The target is 5-carboxymethyl-2-hydroxymuconate isomerase from Alphaproteobacteria. Its site is a patch of helices and adjoining loops, and the binder is a nanobody (VHH).

Target sequence: MPQADLYVTADQNIPGAEMLAAIEDVIAGFDSGAGACKGRLHVIEVYHHSHVLLRLSMLPKDYRDGDYAKELGKRLAEAIRPCGVSPCAMGVNITFDLVNYTSTPL

Starting nanobody: QWQLVESGGGLVQAGGSLRLSCTASGFTFSNYTFGWYRQTAGNEREWVAFIFVDGSARYADSVKGRFTISRDNAKNTVYLQMNSLKPEDTAVYYCAAEEPNSDKSSWGQGTPVTVSS

Structure prediction before any mutation:
């Protein structure tokens, strides 16, 4: 149930679908309780610095504390590798805020 | 659904050790995250230790360095080795499994642990 928003400045190239699948694999290999991760790629055309940002929203659970977020964030940062203009910053921001989330199949 | 059975609880003196076991039946054990919670009377349960699919573990600050969680996928069993026990560790200990694609946890019935001074 994690929601992944991957923001990439337009001066970077990243294989979108493959990278979103890799993000899901990193999360599931770390925490099988996370379930399926829905990811999306955002190409950012107006920016000041070249960067990649992953914003990951997860369901809160008691064991998903700050140390959990640090370790998962480290693994995600190691897995996400764009090609493009250097230097390029890579950030991962994990929040446990999916408390009012509704999912319905269509 | 999952069935989780805890064992190994009992009475022990402070400074002593216990090993708790949790045997799981149901879905494929090796694909699940497992953990231990504990609860004292009149309080909310608190997490103690979790072991993830890759065998990495996390511990609550109150038990770091004293407790070790492990798993044996061949026996469908999770262990909690509790060393240097303190009276404050007195609680009912529950095994939990985290289900894929769900915010629900499966729970055992609990095993009581009493640490006397």

Numbering is sequential along each chain and follows no antibody scheme. The site centers on target residues A28 to G35 and a second stretch from K61 to R75, where the aromatics Y63 and Y68 lie among charged side chains.

All structures and effects described here are computed, and none has been confirmed by experiment. Each mutant is made from, and compared with, the parent sequence, meaning the best design up to that point.

## Mutant 1: E98S

Introduced into this binder, E98S is a predicted setback for binding. In the parent sequence, this CDR3 glutamate forms a salt bridge with target K61 and rests against target Y63. Serine has neither its charge nor its reach, but the mutant cannot be placed reliably on the target, so its contacts are unknown. E98 stays.

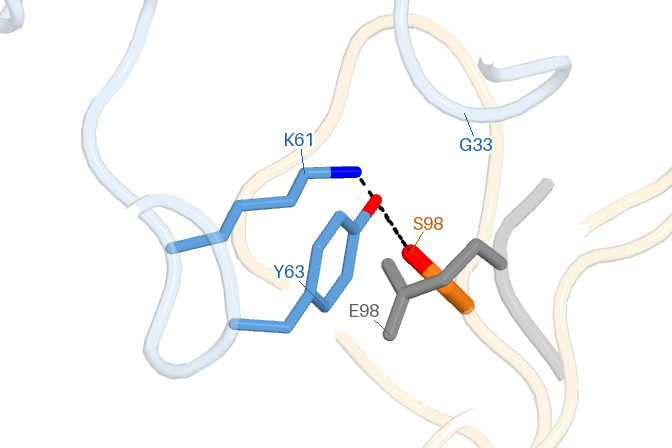
E98S near target G33, K61 and Y63, with the old side chain in gray, the new one in orange and target residues in blue. Throughout, dashed lines are the polar contacts of just the one model drawn; a bond that most other predictions lack is treated as absent in the text.

## Mutant 2: V53I

Engineered into the parent sequence, V53I is expected to preserve binding. The larger CDR2 side chain touches target G29, where valine touched S32. Nearby gains and losses may cancel: binder R58 adds a salt bridge with target D67, for example, while binder F52 loses contact with target D31 and Y63. The mutation is not kept.

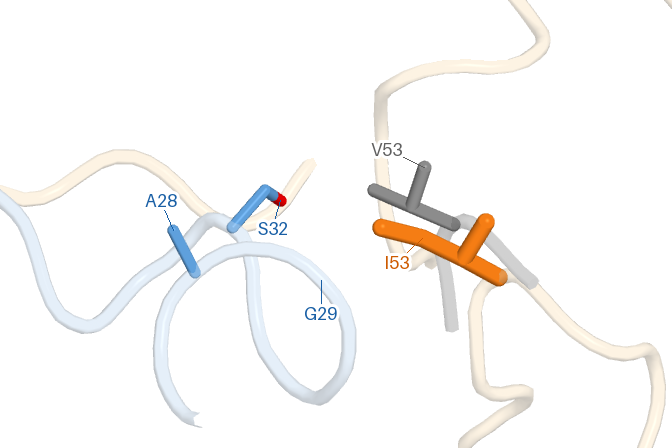
V53I with target A28, G29 and S32.

## Mutant 3: F52N/D103W

Against the parent sequence, F52N/D103W is predicted to leave the nanobody a poorer binder. F52 in CDR2 nestles among target F30, D31, Y63 and Y68, whereas D103 in CDR3 only grazes target L59 and K61. Losing the ring is a plausible cause, but the mutations come together and the modelled complex is too uncertain to interpret. Both are dropped.

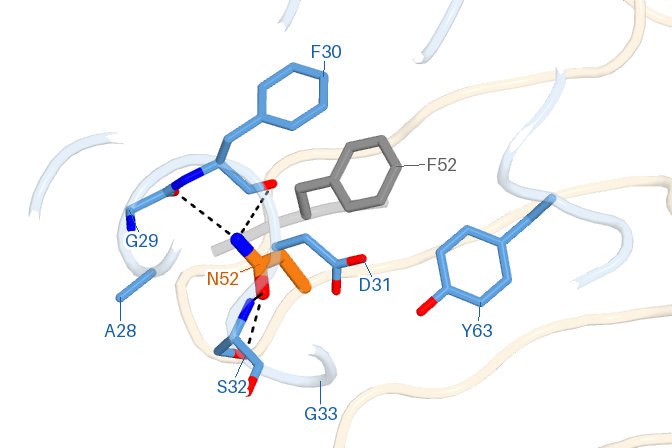
F52N with target A28 through G33 and Y63.

## Mutant 4: F50V

In this binder, F50V greatly boosts predicted binding. Phenylalanine and valine at this CDR2 position both lie against target Y63, so the contacts do not explain the gain. One possibility is that the smaller side chain keeps a hydrophobic contact while letting its neighbors settle closer to the target. F50V enters the parent sequence.

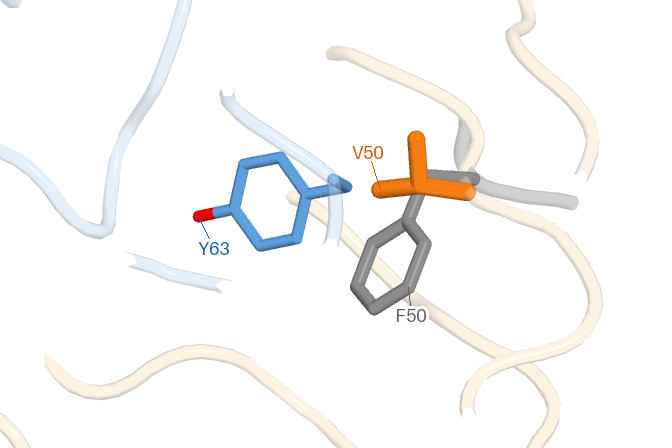
F50V beside target Y63.

## Mutant 5: E98S

Swap E98S into the new parent sequence and the nanobody ends up a weaker binder in the prediction. Here E98 pairs with target K61, contacts target G33 and Y63, and hydrogen bonds through its backbone to target S32. Serine replaces all this with a hydrogen bond to Y63, while the backbone of binder N31 picks up S32. The exchange apparently falls short, and E98 is retained.

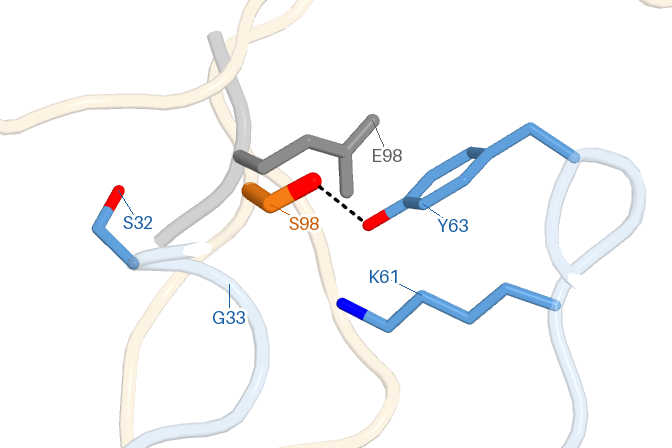
E98S with target S32, G33, K61 and Y63.

## Mutant 6: V53I/R58L

The V53I/R58L mutant, compared with the parent sequence, is predicted to bind far better. In CDR2, I53 keeps valine's contacts with target G29 and F30, including a main-chain hydrogen bond with F30, and extends to D31 and S32. L58 gives up arginine's salt bridges with target D65 and D67 to lie against D67 and Y68.

Elsewhere, binder Y32 meets target S32, binder S56 hydrogen bonds to target R75, and binder K64 pairs with target D67. Closer packing may outweigh the lost charge pairs, though neither mutation is tested alone in this background. Both are carried forward.

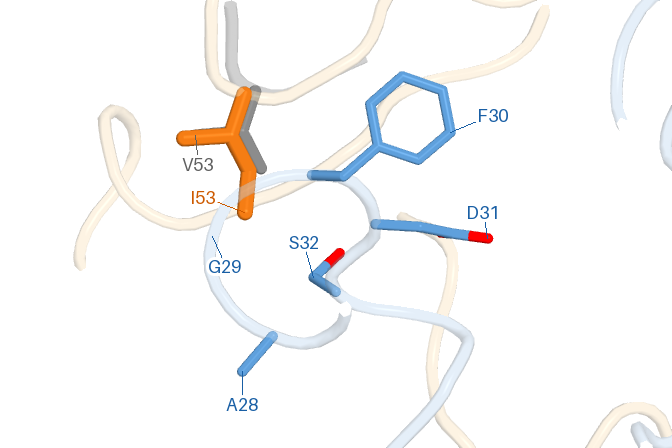
V53I with target A28, G29, F30, D31 and S32.

## Mutant 7: F52T/S56G

Introduced together, F52T/S56G is a large setback for computed binding. Threonine reaches only target F30, where phenylalanine also covered D31, Y63 and Y68, and glycine loses serine's hydrogen bond to target R75. Binder I53 also lets go of F30. CDR2 probably no longer fills the site, but the damage cannot be divided between the mutations. Neither is kept.

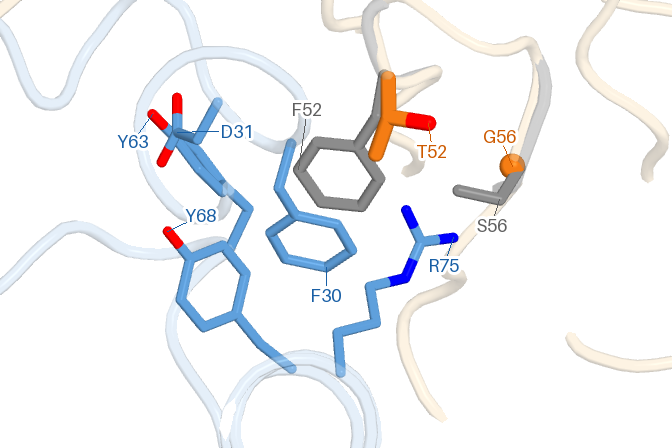
F52T/S56G with target F30, D31, Y63, Y68 and R75.

## Mutant 8: E98S

Engineered into the current parent sequence, E98S is predicted to loosen binding sharply. Serine hydrogen bonds to target K61 and Y63, but the backbone bond to target S32 disappears, as does the hold of binder I53 on target F30. E98 has no salt bridge in this parent sequence, which suggests that it also helps seat the binder as a whole. The glutamate stays.

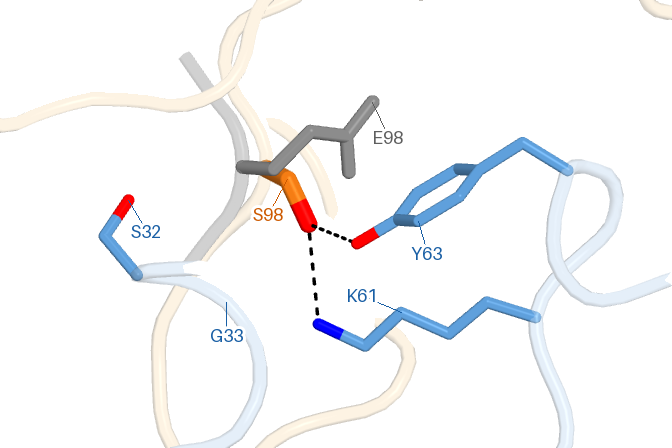
E98S among target S32, G33, K61 and Y63.

## Mutant 9: T33D

In this binder, T33D strongly reduces modelled binding. T33 in CDR1 hydrogen bonds to target D31 and S32. Aspartate still bonds to S32 and adds target G33, but it puts a negative charge beside D31. Repulsion in place of a hydrogen bond is the likely cost, and binder I53 loses target F30 as well. T33 is retained.

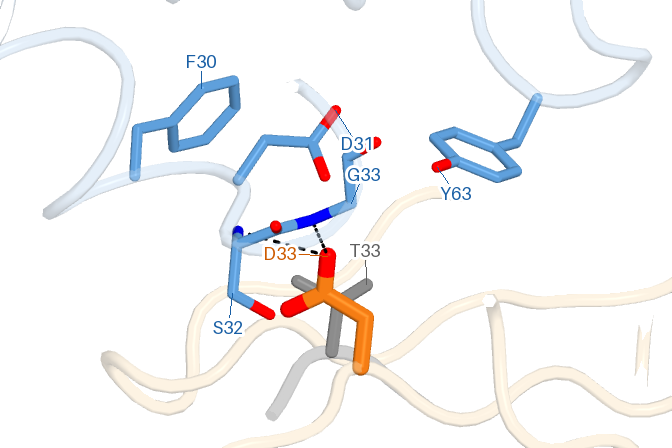
T33D with target F30, D31, S32, G33 and Y63.

## Mutant 10: E98G

Swap in E98G and the nanobody is expected to end up a much weaker binder. Glycine has no side chain to lay against target Y63, and it only brushes target S32, without the backbone hydrogen bond. Binder I53 also loses its main-chain bond with target F30. A more flexible CDR3 may unsettle the neighboring loops. The mutation is discarded.

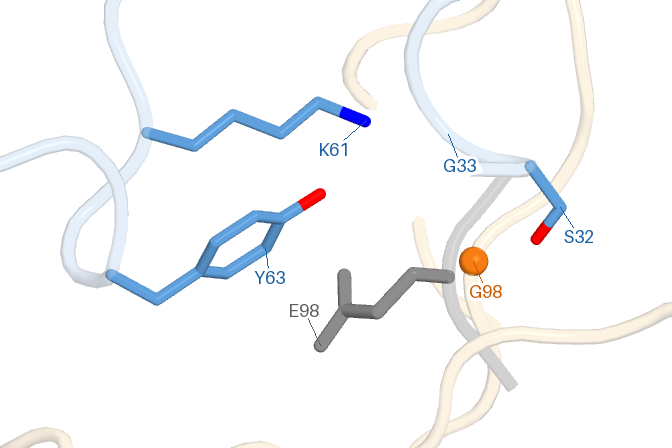
E98G with target S32, G33, K61 and Y63.

## Mutant 11: I53L

Set against the parent sequence, the I53L mutant has about equivalent predicted binding. Leucine keeps the main-chain bond with target F30 and the contacts with G29, D31 and S32, though it no longer packs against F30 and binder Y32 parts from target S32. The position seems to accept either branched shape. With no clear gain, I53 stays.

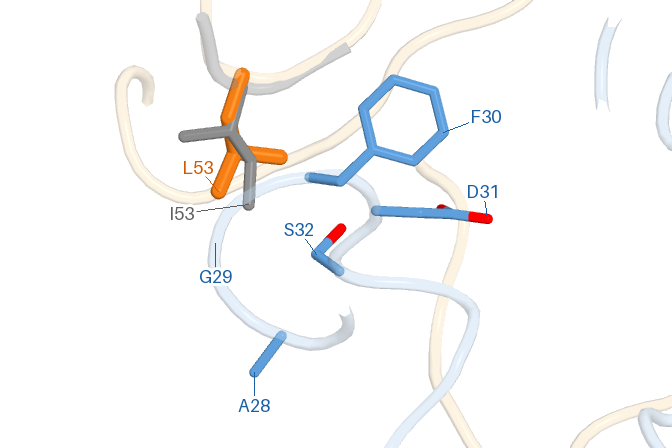
I53L with target A28 through S32.

## Mutant 12: S56F

Introduced into this binder, S56F is a predicted improvement for binding. This CDR2 position trades a hydrogen bond to target R75 for contact with target F30 and E71. Burying a ring against F30 and the carbon chain of E71 is probably worth more than a serine bond that water can replace. S56F joins the parent sequence.

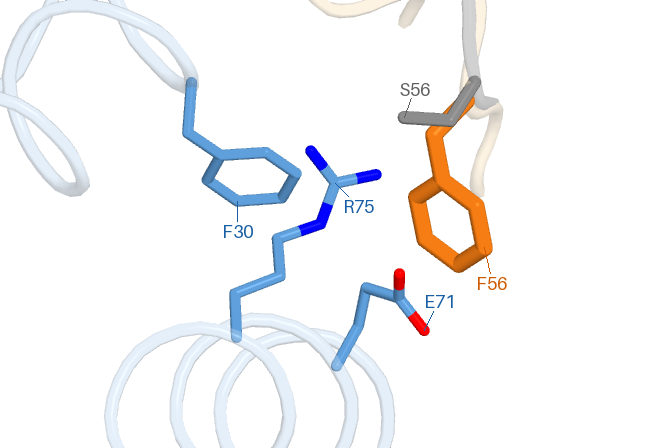
S56F with target F30, E71 and R75.

## Mutant 13: Y32R/D54S

Engineered into the parent sequence, Y32R/D54S is computed to loosen binding. In CDR1, arginine hardly reaches target S32, on which the tyrosine rested. In CDR2, serine reduces the salt bridge between D54 and target R75 to a hydrogen bond, and neighboring I53 loses its main-chain bond with target F30. Either mutation could contribute, and neither is kept.

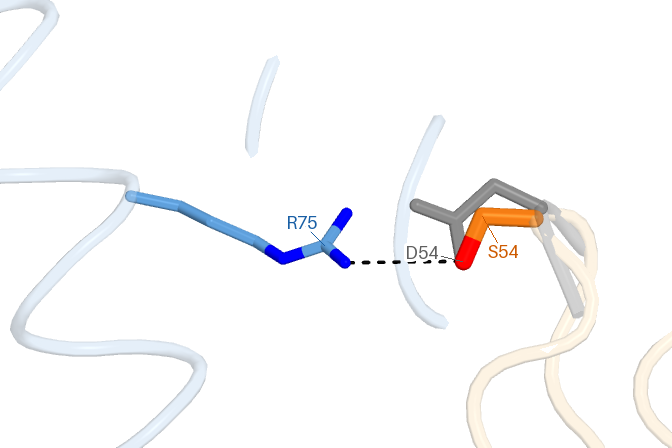
D54S beside target R75.

## Mutant 14: E98Y

Against the parent sequence, E98Y is predicted to make a poorer binder. Tyrosine keeps both the backbone bond to target S32 and the contact with target Y63, but adjacent binder E99 loses its backbone bond to target K61. Size alone seems insufficient, and an acidic side chain may better hold CDR3 near that lysine. E98 remains.

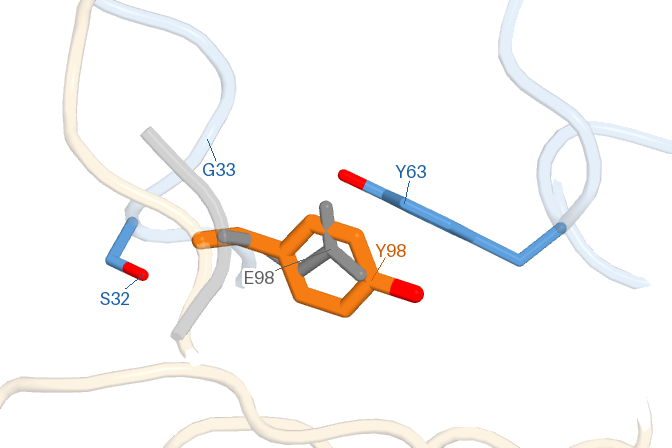
E98Y with target S32, G33 and Y63.

## Mutant 15: D54S

In this binder, D54S alone reduces predicted binding. The salt bridge with target R75 again becomes a hydrogen bond, and binder I53 loses contact with target D31. The mutation is therefore costly even without Y32R, most likely because a neutral hydroxyl is a poorer partner for arginine than a carboxylate. D54 stays.

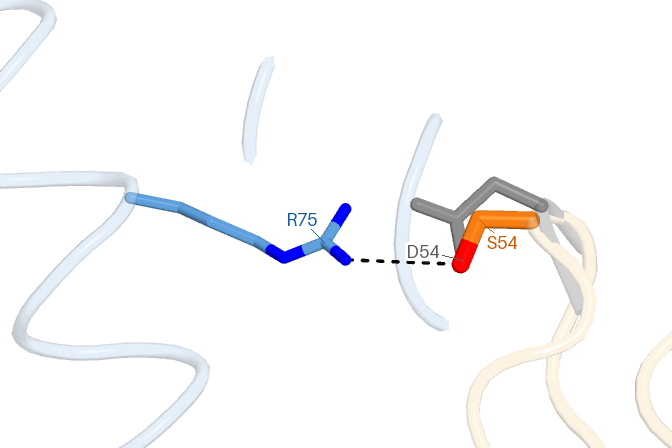
D54S with target R75.

## Mutant 16: F52P/F56S

Swap in F52P/F56S and the modelled nanobody ends up a far weaker binder. Both rings that lay against target F30 are gone: proline touches only target G33, and serine finds no lasting partner. The binder shifts on the target, and its T33 loses hydrogen bonds to target D31 and S32. Lost aromatic packing and proline's backbone constraint may both matter. The pair is dropped.

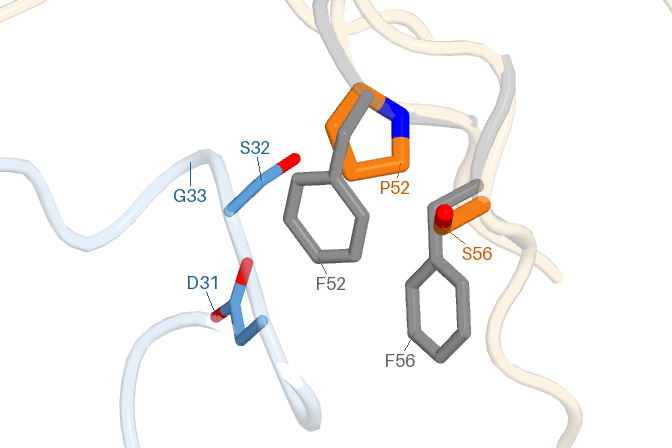
F52P/F56S with target D31, S32 and G33, the old binder laid onto the new pose.

## Mutant 17: F56Y

The F56Y mutant is predicted to bind about as well as the parent sequence. Tyrosine lies against target F30 and E71 just as phenylalanine does, and its hydroxyl gains no hydrogen bond to the target. The ring appears to be what counts. F56 is retained.

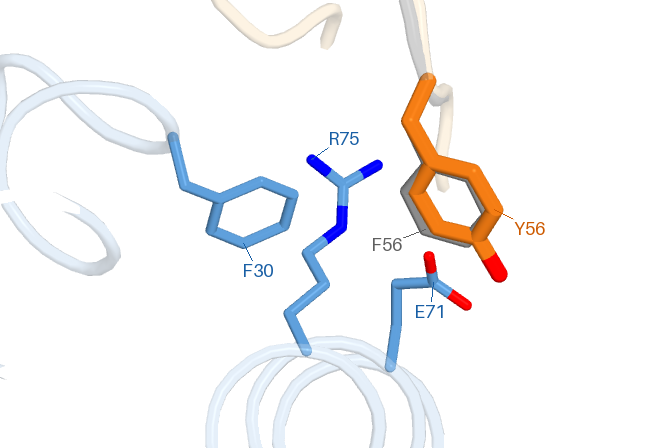
F56Y with target F30, E71 and R75.

## The best design and what the target wants

The best design of the series is mutant 12, which carries F50V/V53I/S56F/R58L. It is predicted to bind far better than the start, and its interface is modelled with confidence.

Final sequence: QWQLVESGGGLVQAGGSLRLSCTASGFTFSNYTFGWYRQTAGNEREWVAVIFIDGFALYADSVKGRFTISRDNAKNTVYLQMNSLKPEDTAVYYCAAEEPNSDKSSWGQGTPVTVSS

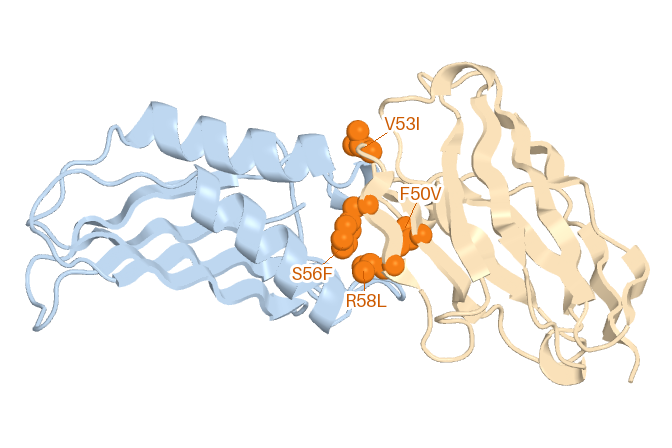
The final complex, with the target in pale blue, the binder in pale orange and side chains that differ from the start as orange spheres.

The predictions favor a largely hydrophobic CDR2 over target F30, Y63 and Y68. On the binder, that means a compact valine at 50, isoleucine or leucine at 53, and phenylalanine or tyrosine at 56. Binder F52 touches all three target rings and L58 covers Y68, although the evidence for both comes from paired mutations. Framework W47, never varied, also rests on target Y63.

Around this core, the predictions favor matched polar partners: binder T33 to hydrogen bond with target D31 and S32, binder D54 to pair with target R75, and binder E98 against target S32 and Y63, near K61. They disfavor a bulky ring at binder position 50, an acid at 33, loss of the charge at 54, and serine, glycine or tyrosine at 98. Every mutant lacking the ring at 52 also fares worse, so the predictions favor keeping it.